Side-chain swaps in a minibinder against an Endozoicomonas DUF3368 protein

The target is a DUF3368 domain-containing protein from Endozoicomonas, and the sequence used here may be just one domain of it. Its site is built from helices and nearby loops, with leucines, valines and isoleucines lying among charged and polar residues.

Target sequence: MTNIIVADASPLIALGQTPVLDHLKHLNLILMAPDAVLNECRVPGKPACLPIENAIHSGIIKPIADKPDNHPLLQQLQSLLDNGEAQAIIAAMELNACIMIDEKKGRKEASKRGLKVIGSLTLLLQARKQNLIGPLKPITDLLRQNGIRYSDSVIHELLELEAVLLKIAPR

Starting binder: QEDEEDRRMKRAMKVVRKFLEEFAKKHKKNGLSSKALDKLFEKLFDFAFGGWQSEDFEKKLIELFKEIEKEQ

The two are predicted to dock like this:
Amino acid sequence: MTNIIVADASPLIALGQTPVLDHLKHLNLILMAPDAVLNECRVPGKPACLPIENAIHSGIIKPIADKPDNHPLLQQLQSLLDNGEAQAIIAAMELNACIMIDEKKGRKEASKRGLKVIGSLTLLLQARKQNLIGPLKPITDLLRQNGIRYSDSVIHELLELEAVLLKIAPR
Amino acid sequence: QEDEEDRRMKRAMKVVRKFLEEFAKKHKKNGLSSKALDKLFEKLFDFAFGGWQSEDFEKKLIELFKEIEKEQ
Repeated sequence: MTNIIVADASPLIALGQTPVLDHLKHLNLILMAPDAVLNECRVPGKPACLPIENAIHSGIIKPIADKPDNHPLLQQLQSLLDNGEAQAIIAAMELNACIMIDEKKGRKEASKRGLKVIGSLTLLLQARKQNLIGPLKPITDLLRQNGIRYSDSVIHELLELEAVLLKIAPR
Repeated sequence: QEDEEDRRMKRAMKVVRKFLEEFAKKHKKNGLSSKALDKLFEKLFDFAFGGWQSEDFEKKLIELFKEIEKEQ
């Protein structure tokens, strides 16, 4: 079963700095994002600008047209969230898709509306388990160097779980 | 500040890790079968899509590992 994920900018920038985007088919995932989100990612000088551009052009990331400014739910959400997050929540609701948001307020609003919320670290773990990417510590170190904020305690638990999953994996 | 969902995800990862460690101890010589590992990966994928947010996530994880053990 292929799962549709609508992504916000922050987790998409994080994933764009890793090889995960090239392996979405092996993870049975379709990754989509509103135009507003993609425009945030494509700012020159952002760490994932070129990888995200390439992913859009190759069809790995599928753009979603933004809702018009007078959309009632958009206006409501924009009182709390930036436009990219608001657009992503509406798109995920309409598609009956999961949403990838790492920011606290966005995750709270998405959960309140019944969306399944995932973070970028969960996809990293899945890709790692399938040996589609390398060890998670250097990857998370690089992402934190580039300004992606992860809690130390969450990273610690992620790395502990990685170690156990690799011990039990078949060869 | 960590939000409620981060705390739930961290707790869920701890529970999964501890259960896998105990399971690995029980099955040290043989490990998990390929079928059991395929099912584990499928269910971790389901948890990636929000299963960690459930208020009864520990109960669901325990049920998952019991199901996996039966297929071992």

The binder has 72 residues, so any residue numbered above 100 belongs to the target. At the start, binder helix 1 follows the target helix from Ser153 to Ile168, while helix 2 reaches Ile118, Gln126, Lys129 and Pro170. All structures and binding changes here come from a computational model that scores predicted interfaces, and none is measured. Each mutant is built from and compared with the reference, the best design so far.

1. Q: What happens when helix 1 takes three swaps, Lys10 to Tyr, Lys14 to Ser and Leu20 to Val? A: Predicted affinity is lower, so the starting design remains the reference. Tyr10 still lies against Ser153 and Glu157 but lacks the lysine's hydrogen bond to Ser153, and the short Ser14 hardly reaches Glu157. Val20 keeps Leu165 and Ile168 and adds Val164, while Val16 loses Leu161. Removing two positive charges beside Glu157 may be the cost, although the swaps cannot be judged separately.

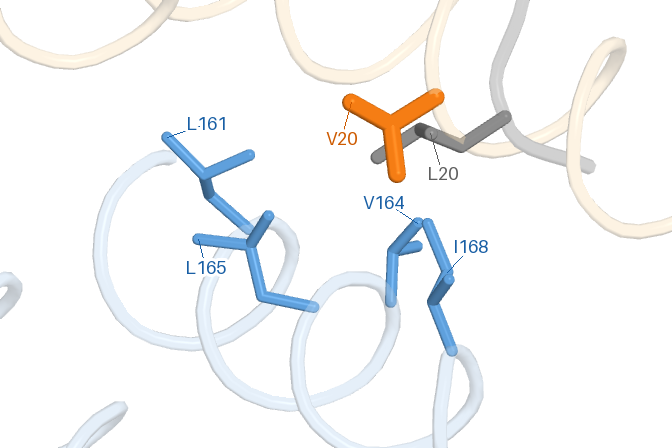
Leu20 to Val, with the old side chain gray, the new one orange, and target Leu161, Val164, Leu165 and Ile168 blue. Here and below, any dashes link polar atoms that lie close in one sampled model; the text follows the consensus of the predictions, so the two can differ.

2. Q: How does the binder fare with Arg17 to Lys and Leu20 to Pro in helix 1, plus Leu44 to Lys in helix 2? A: The set is predicted to be severely damaging and is discarded. In the reference, Arg17 forms a salt bridge with Glu157, Leu20 rests on Leu165 and Ile168, and Leu44 has no consistent target partner. The mutant cannot be placed reliably, so its contacts are unknown. Proline, which disrupts a helix's backbone hydrogen bonds, is one plausible cause.

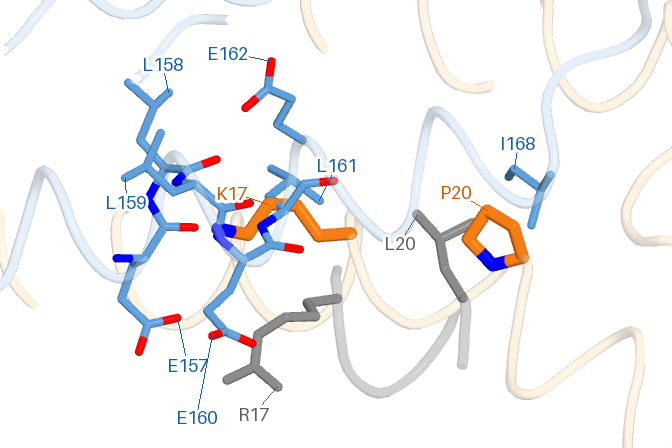
Arg17 to Lys and Leu20 to Pro, overlaid on the reference pose beside target Glu157, Glu160, Leu161 and Ile168.

3. Q: What does Ser34 to Arg, in helix 2, do alone? A: It is predicted to be tolerated, with no real gain, and the reference stands. Serine makes no lasting contact, whereas the longer arginine reaches Pro170 in a target loop. That extra touch apparently adds little.

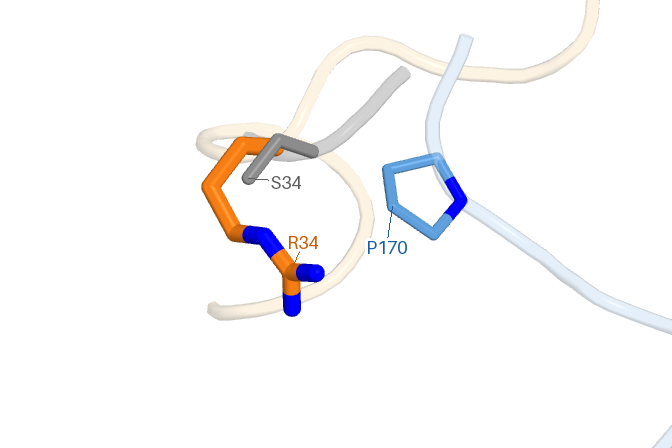
Ser34 to Arg beside target Pro170.

4. Q: And Lys14 to Arg, in helix 1? A: Predicted affinity is about the same, so Lys14 stays. Both side chains lie against Glu157, and arginine also forms a salt bridge with it, while Phe41 picks up Ile168. Lysine already supplies a positive charge here, which may be why the bridge makes so little difference.

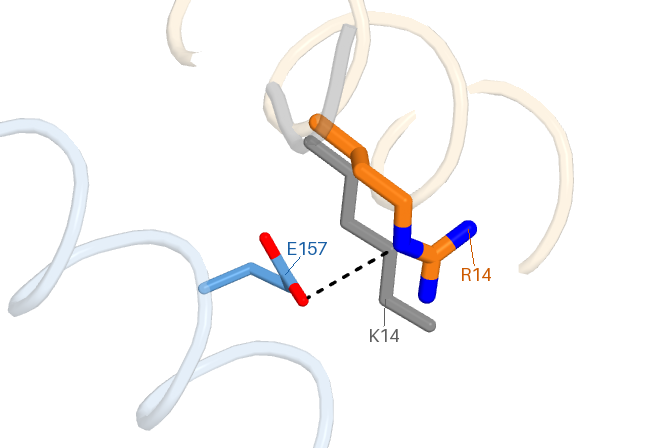
Lys14 to Arg beside target Glu157.

5. Q: What comes of pairing Phe41 to Tyr with Ala48 to Thr in helix 2? A: The pair is level with the reference by the score and is not kept. Tyr41 retains Lys129, adds Leu165, Ala169 and Pro170, and hydrogen-bonds to the backbone of Leu165 and Ala169. Thr48, like the alanine, only grazes the target. Elsewhere Glu5 loses its salt bridge with Arg107, so gains and losses may cancel.

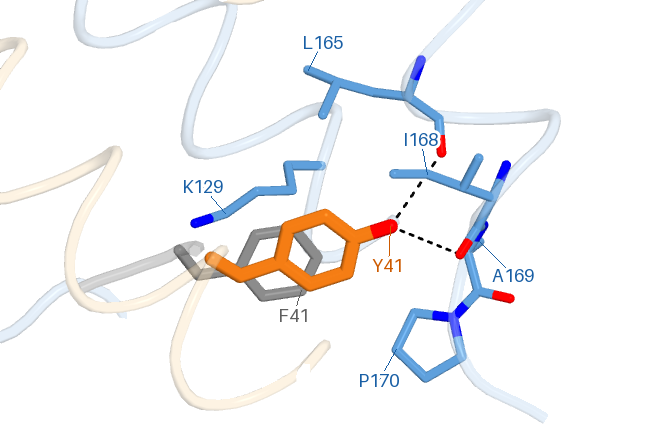
Phe41 to Tyr among target Lys129, Leu165, Ile168, Ala169 and Pro170.

6. Q: What follows from Met9 to Val and Glu21 to Arg in helix 1, with Phe45 to Arg in helix 2? A: The modelled interaction gets much weaker, and the reference is unchanged. Beforehand, Met9 brushes Val154, Glu21 lies against Val164 and Phe45 against Gln126. No dependable arrangement emerges for the mutant. Trading an aromatic ring for a positive charge near Lys129 could be unfavorable, but any of the three swaps may contribute.

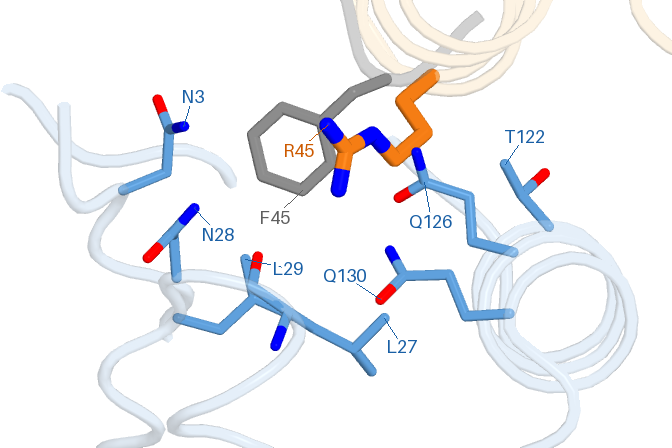
Phe45 to Arg, overlaid on the reference pose, with target residues including Thr122, Gln126 and Gln130.

7. Q: What about Glu5 to Tyr and Ala24 to Leu, at opposite ends of helix 1? A: The pair is predicted to be advantageous, and this mutant becomes the reference. Tyr5 gives up the salt bridge with Arg107, instead resting against Arg107 and Val117 and hydrogen-bonding to the backbone of Gly119. Leu24 covers Lys167 and Ile168, where alanine only skimmed Ile168. The backbone of Gln1 also gains a hydrogen bond to Lys104, while Leu37 loses Pro170. Both larger side chains plausibly bury more surface, but neither can take the credit alone.

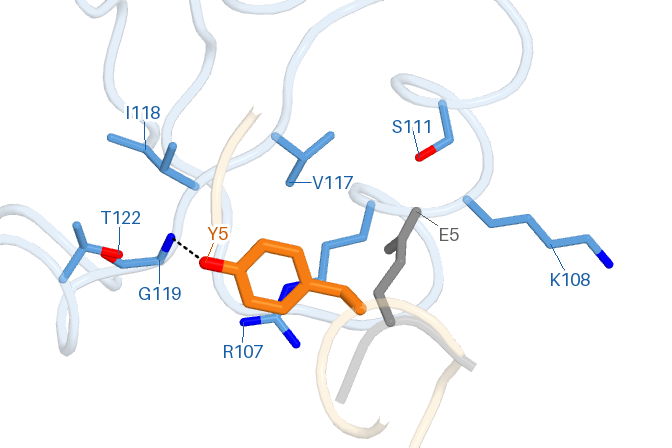
Glu5 to Tyr, with target residues including Arg107, Val117, Ile118 and Gly119.

8. Q: How do Phe49 to Ile in helix 2 and Gly50 to Glu in the following loop affect the design? A: The modelled interaction gets stronger, and both swaps join the reference. The binder shifts on the target, with Ile49 meeting Leu125 and Gln126 where phenylalanine met Ile118. Glu50 forms a salt bridge with Lys116, which glycine cannot do. Glu42 also pairs with Lys129, and Phe45 gains Leu125 and Lys129, so the benefit may come from reseating helix 2 as a whole.

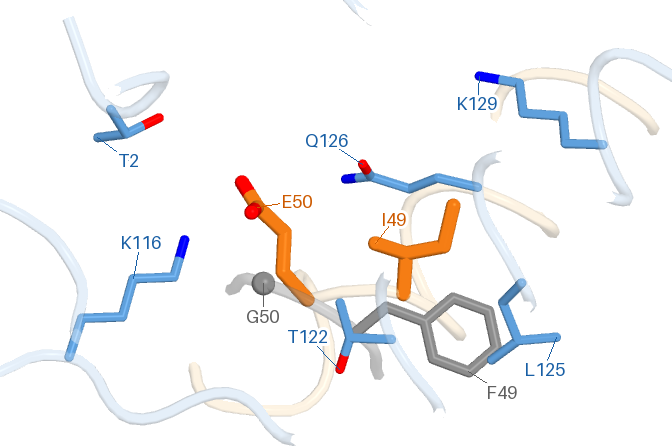
Phe49 to Ile and Gly50 to Glu near target Lys116, Leu125, Gln126 and Lys129, with the old binder overlaid on the new pose.

9. Q: Where do Glu2 to Ser in the opening loop, Leu24 to Trp in helix 1 and Leu44 to Asn in helix 2 lead? A: This mutant is far inferior by the score and is dropped. Ser2 loses the glutamate's hydrogen bonds to Ser151 and Ser153. Leu44 by now touches Leu165, a nonpolar contact that asparagine does not keep, while Trp24 stays on Ile168. The binder shifts, and the bridge between Glu42 and Lys129 breaks. The lost contacts point toward positions 2 and 44, without clearing the bulky tryptophan.

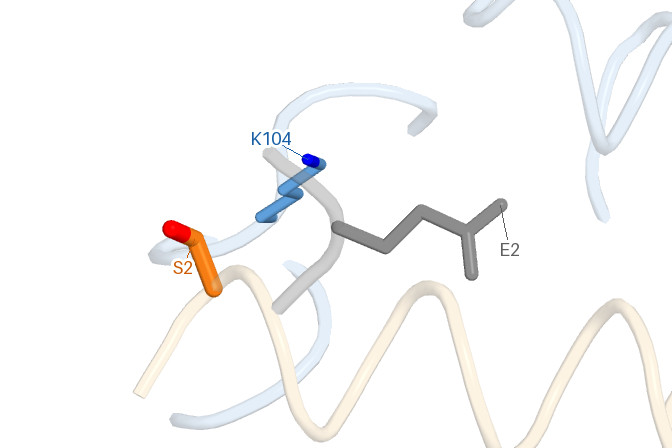
Glu2 to Ser near target Lys104, with the old binder overlaid on the new pose.

10. Q: What is the effect of Lys14 to His in helix 1? A: It is predicted to be harmless but no improvement, so the reference keeps lysine. Histidine stays against Glu157 and adds a hydrogen bond to it, and Asp38 gains Pro170. As with arginine here, an extra polar link to Glu157 seems to count for little.

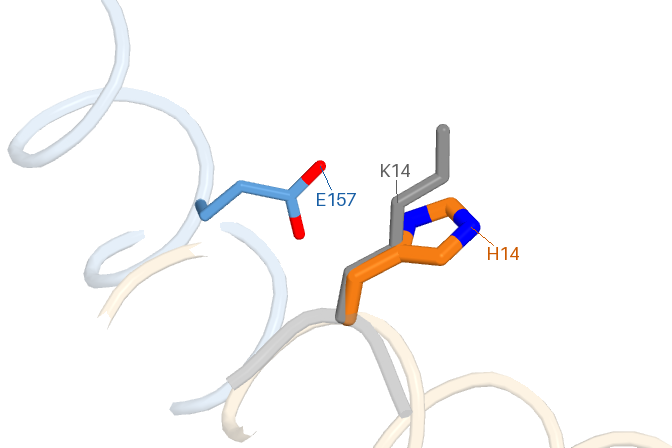
Lys14 to His beside target Glu157.

11. Q: How does Met13 to Leu, in the middle of helix 1, compare? A: Predicted affinity is higher, and Leu13 enters the reference. Leucine touches the same Glu157, Leu158 and Leu161 as methionine. Around it, Asp6 gains Ser151, Met9 gains Val154 and Asp38 gains Pro170, while Lys10 loses its hydrogen bond to Ser153 and its contact with Glu157. The branched, less flexible leucine may seat the helix more snugly, though its own contacts do not explain the gain.

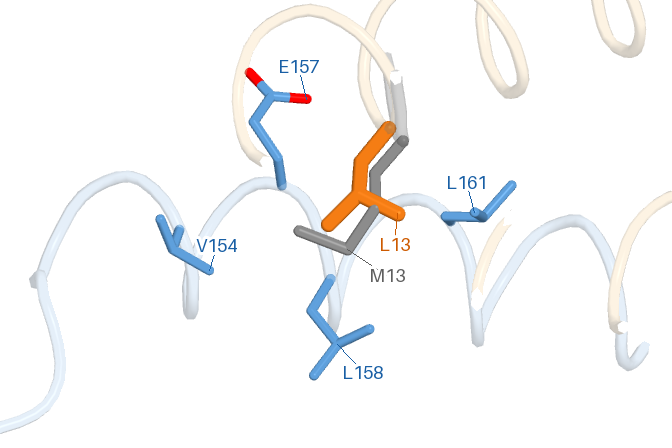
Met13 to Leu among target Val154, Glu157, Leu158 and Leu161.

12. Q: What about Val16 to Thr, one turn further along? A: The modelled interaction holds roughly steady, and Val16 is retained. Threonine has nearly the shape of valine and meets Leu161 just as valine does, which suggests that this spot can accommodate a hydroxyl group.

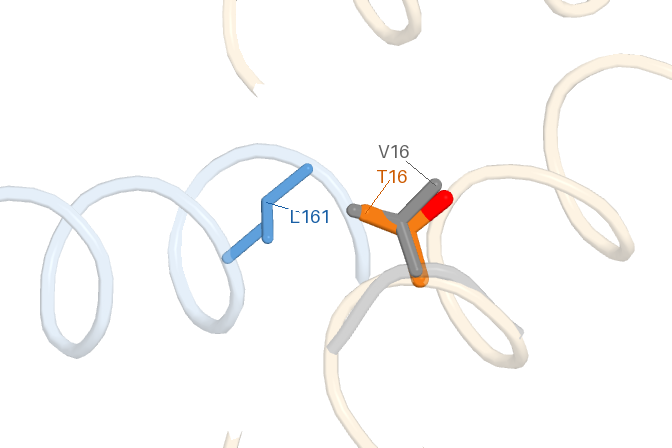
Val16 to Thr beside target Leu161.

13. Q: What results from Gln1 to Ser at the chain's tip, Lys10 to Arg in helix 1 and Ser34 to Arg in helix 2? A: Together they are predicted to be helpful, and all three pass into the reference. Ser1 makes a backbone hydrogen bond to Lys104, which Gln1 had been only brushing. Arg10 keeps Ser153 and adds Val154, and Arg34 hydrogen-bonds to the backbone of Ile168, where serine had no regular partner. Arg34 alone made no clear difference in mutant 3, so the gain may depend on its companions or on the changed reference.

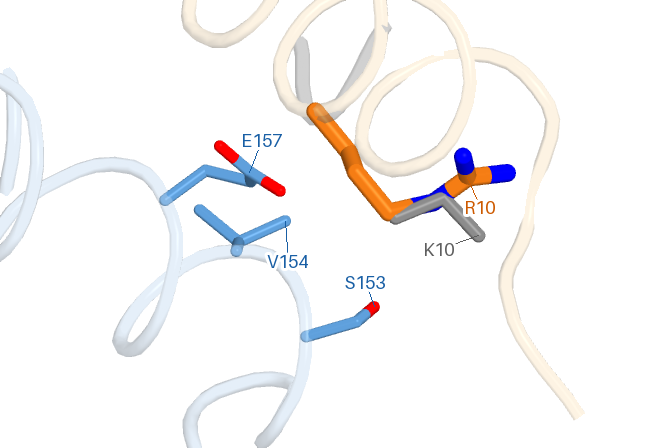
Lys10 to Arg beside target Ser153, Val154 and Glu157.

14. Q: What does Phe23 to Met do in helix 1? A: It is predicted to be very harmful, so Phe23 stays. Neither side chain has a steady target partner, yet Arg10 loses Val154, Leu44 loses Leu165, and Glu42 loses its salt bridge with Lys129. New contacts from Leu24, Phe41 and Phe45 evidently do not compensate. The ring may brace the binder's helices against each other and so shape the interface indirectly.

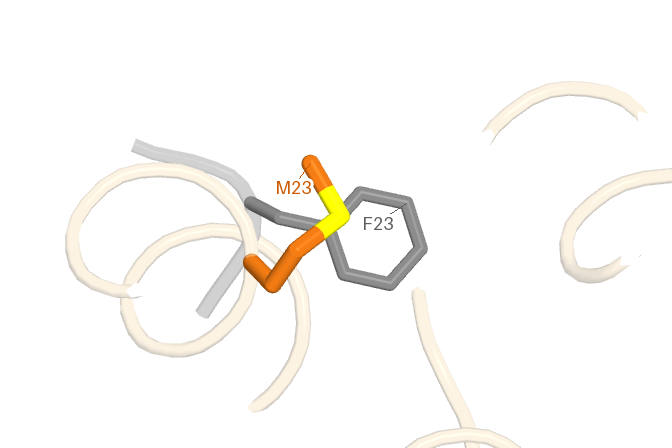
Phe23 to Met, with the old binder overlaid on the new pose and no target residue near enough to draw.

15. Q: How do Asp6 to Thr and Met9 to Phe, early in helix 1, work out? A: Predicted affinity hardly moves, and neither swap is adopted. Thr6 makes a hydrogen bond to Arg107 in place of aspartate's salt bridge, and lets go of Ser151 and Val154. Phe9 keeps Leu121 and Val154 and adds Leu125, while Glu2 loses its hydrogen bonds to Ser151 and Ser153. Added nonpolar contact may offset the polar losses.

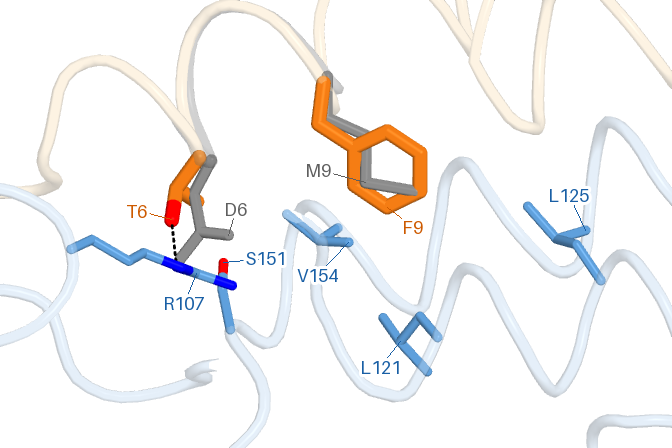
Met9 to Phe and Asp6 to Thr among target Arg107, Leu121, Leu125, Ser151 and Val154.

The best design overall is mutant 13, which is far superior to the start by the score and has a confidently predicted interface. It carries Gln1 to Ser, Glu5 to Tyr, Lys10 to Arg, Met13 to Leu, Ala24 to Leu, Ser34 to Arg, Phe49 to Ile and Gly50 to Glu.

Final binder: SEDEYDRRMRRALKVVRKFLEEFLKKHKKNGLSRKALDKLFEKLFDFAIEGWQSEDFEKKLIELFKEIEKEQ

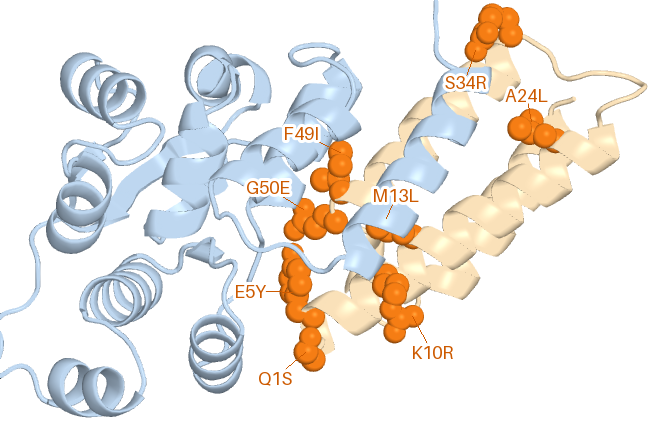
The final complex, with the target pale blue, the binder pale orange and the side chains that differ from the start as orange spheres.

Against this target, the predictions favor a nonpolar face spread over two binder helices. On helix 1, aliphatic Leu13, Val16, Leu20 and Leu24 follow the target from Leu158 to Ile168, with leucine preferred to methionine at 13 and threonine tolerated at 16. Aromatic Tyr5 covers Arg107 and the loop around Val117. On helix 2, Phe41, Leu44, Phe45 and Ile49 cover the surface around Leu125 and Leu165.

Around that face, the favored design matches charges. Acidic Asp3 and Asp6 meet Arg107, Glu42 and Asp46 meet Lys129, Glu50 meets Lys116, and basic Arg17 meets Glu157, while Glu2 and Arg34 add hydrogen bonds. Extra polar links from position 14 bring no clear predicted benefit. The clearest thing to avoid is replacing Phe23 with methionine, even though it lies off the interface. With less certainty, because these swaps came in groups, the predictions also argue against proline within helix 1 and polar or charged replacements for Leu44 and Phe45.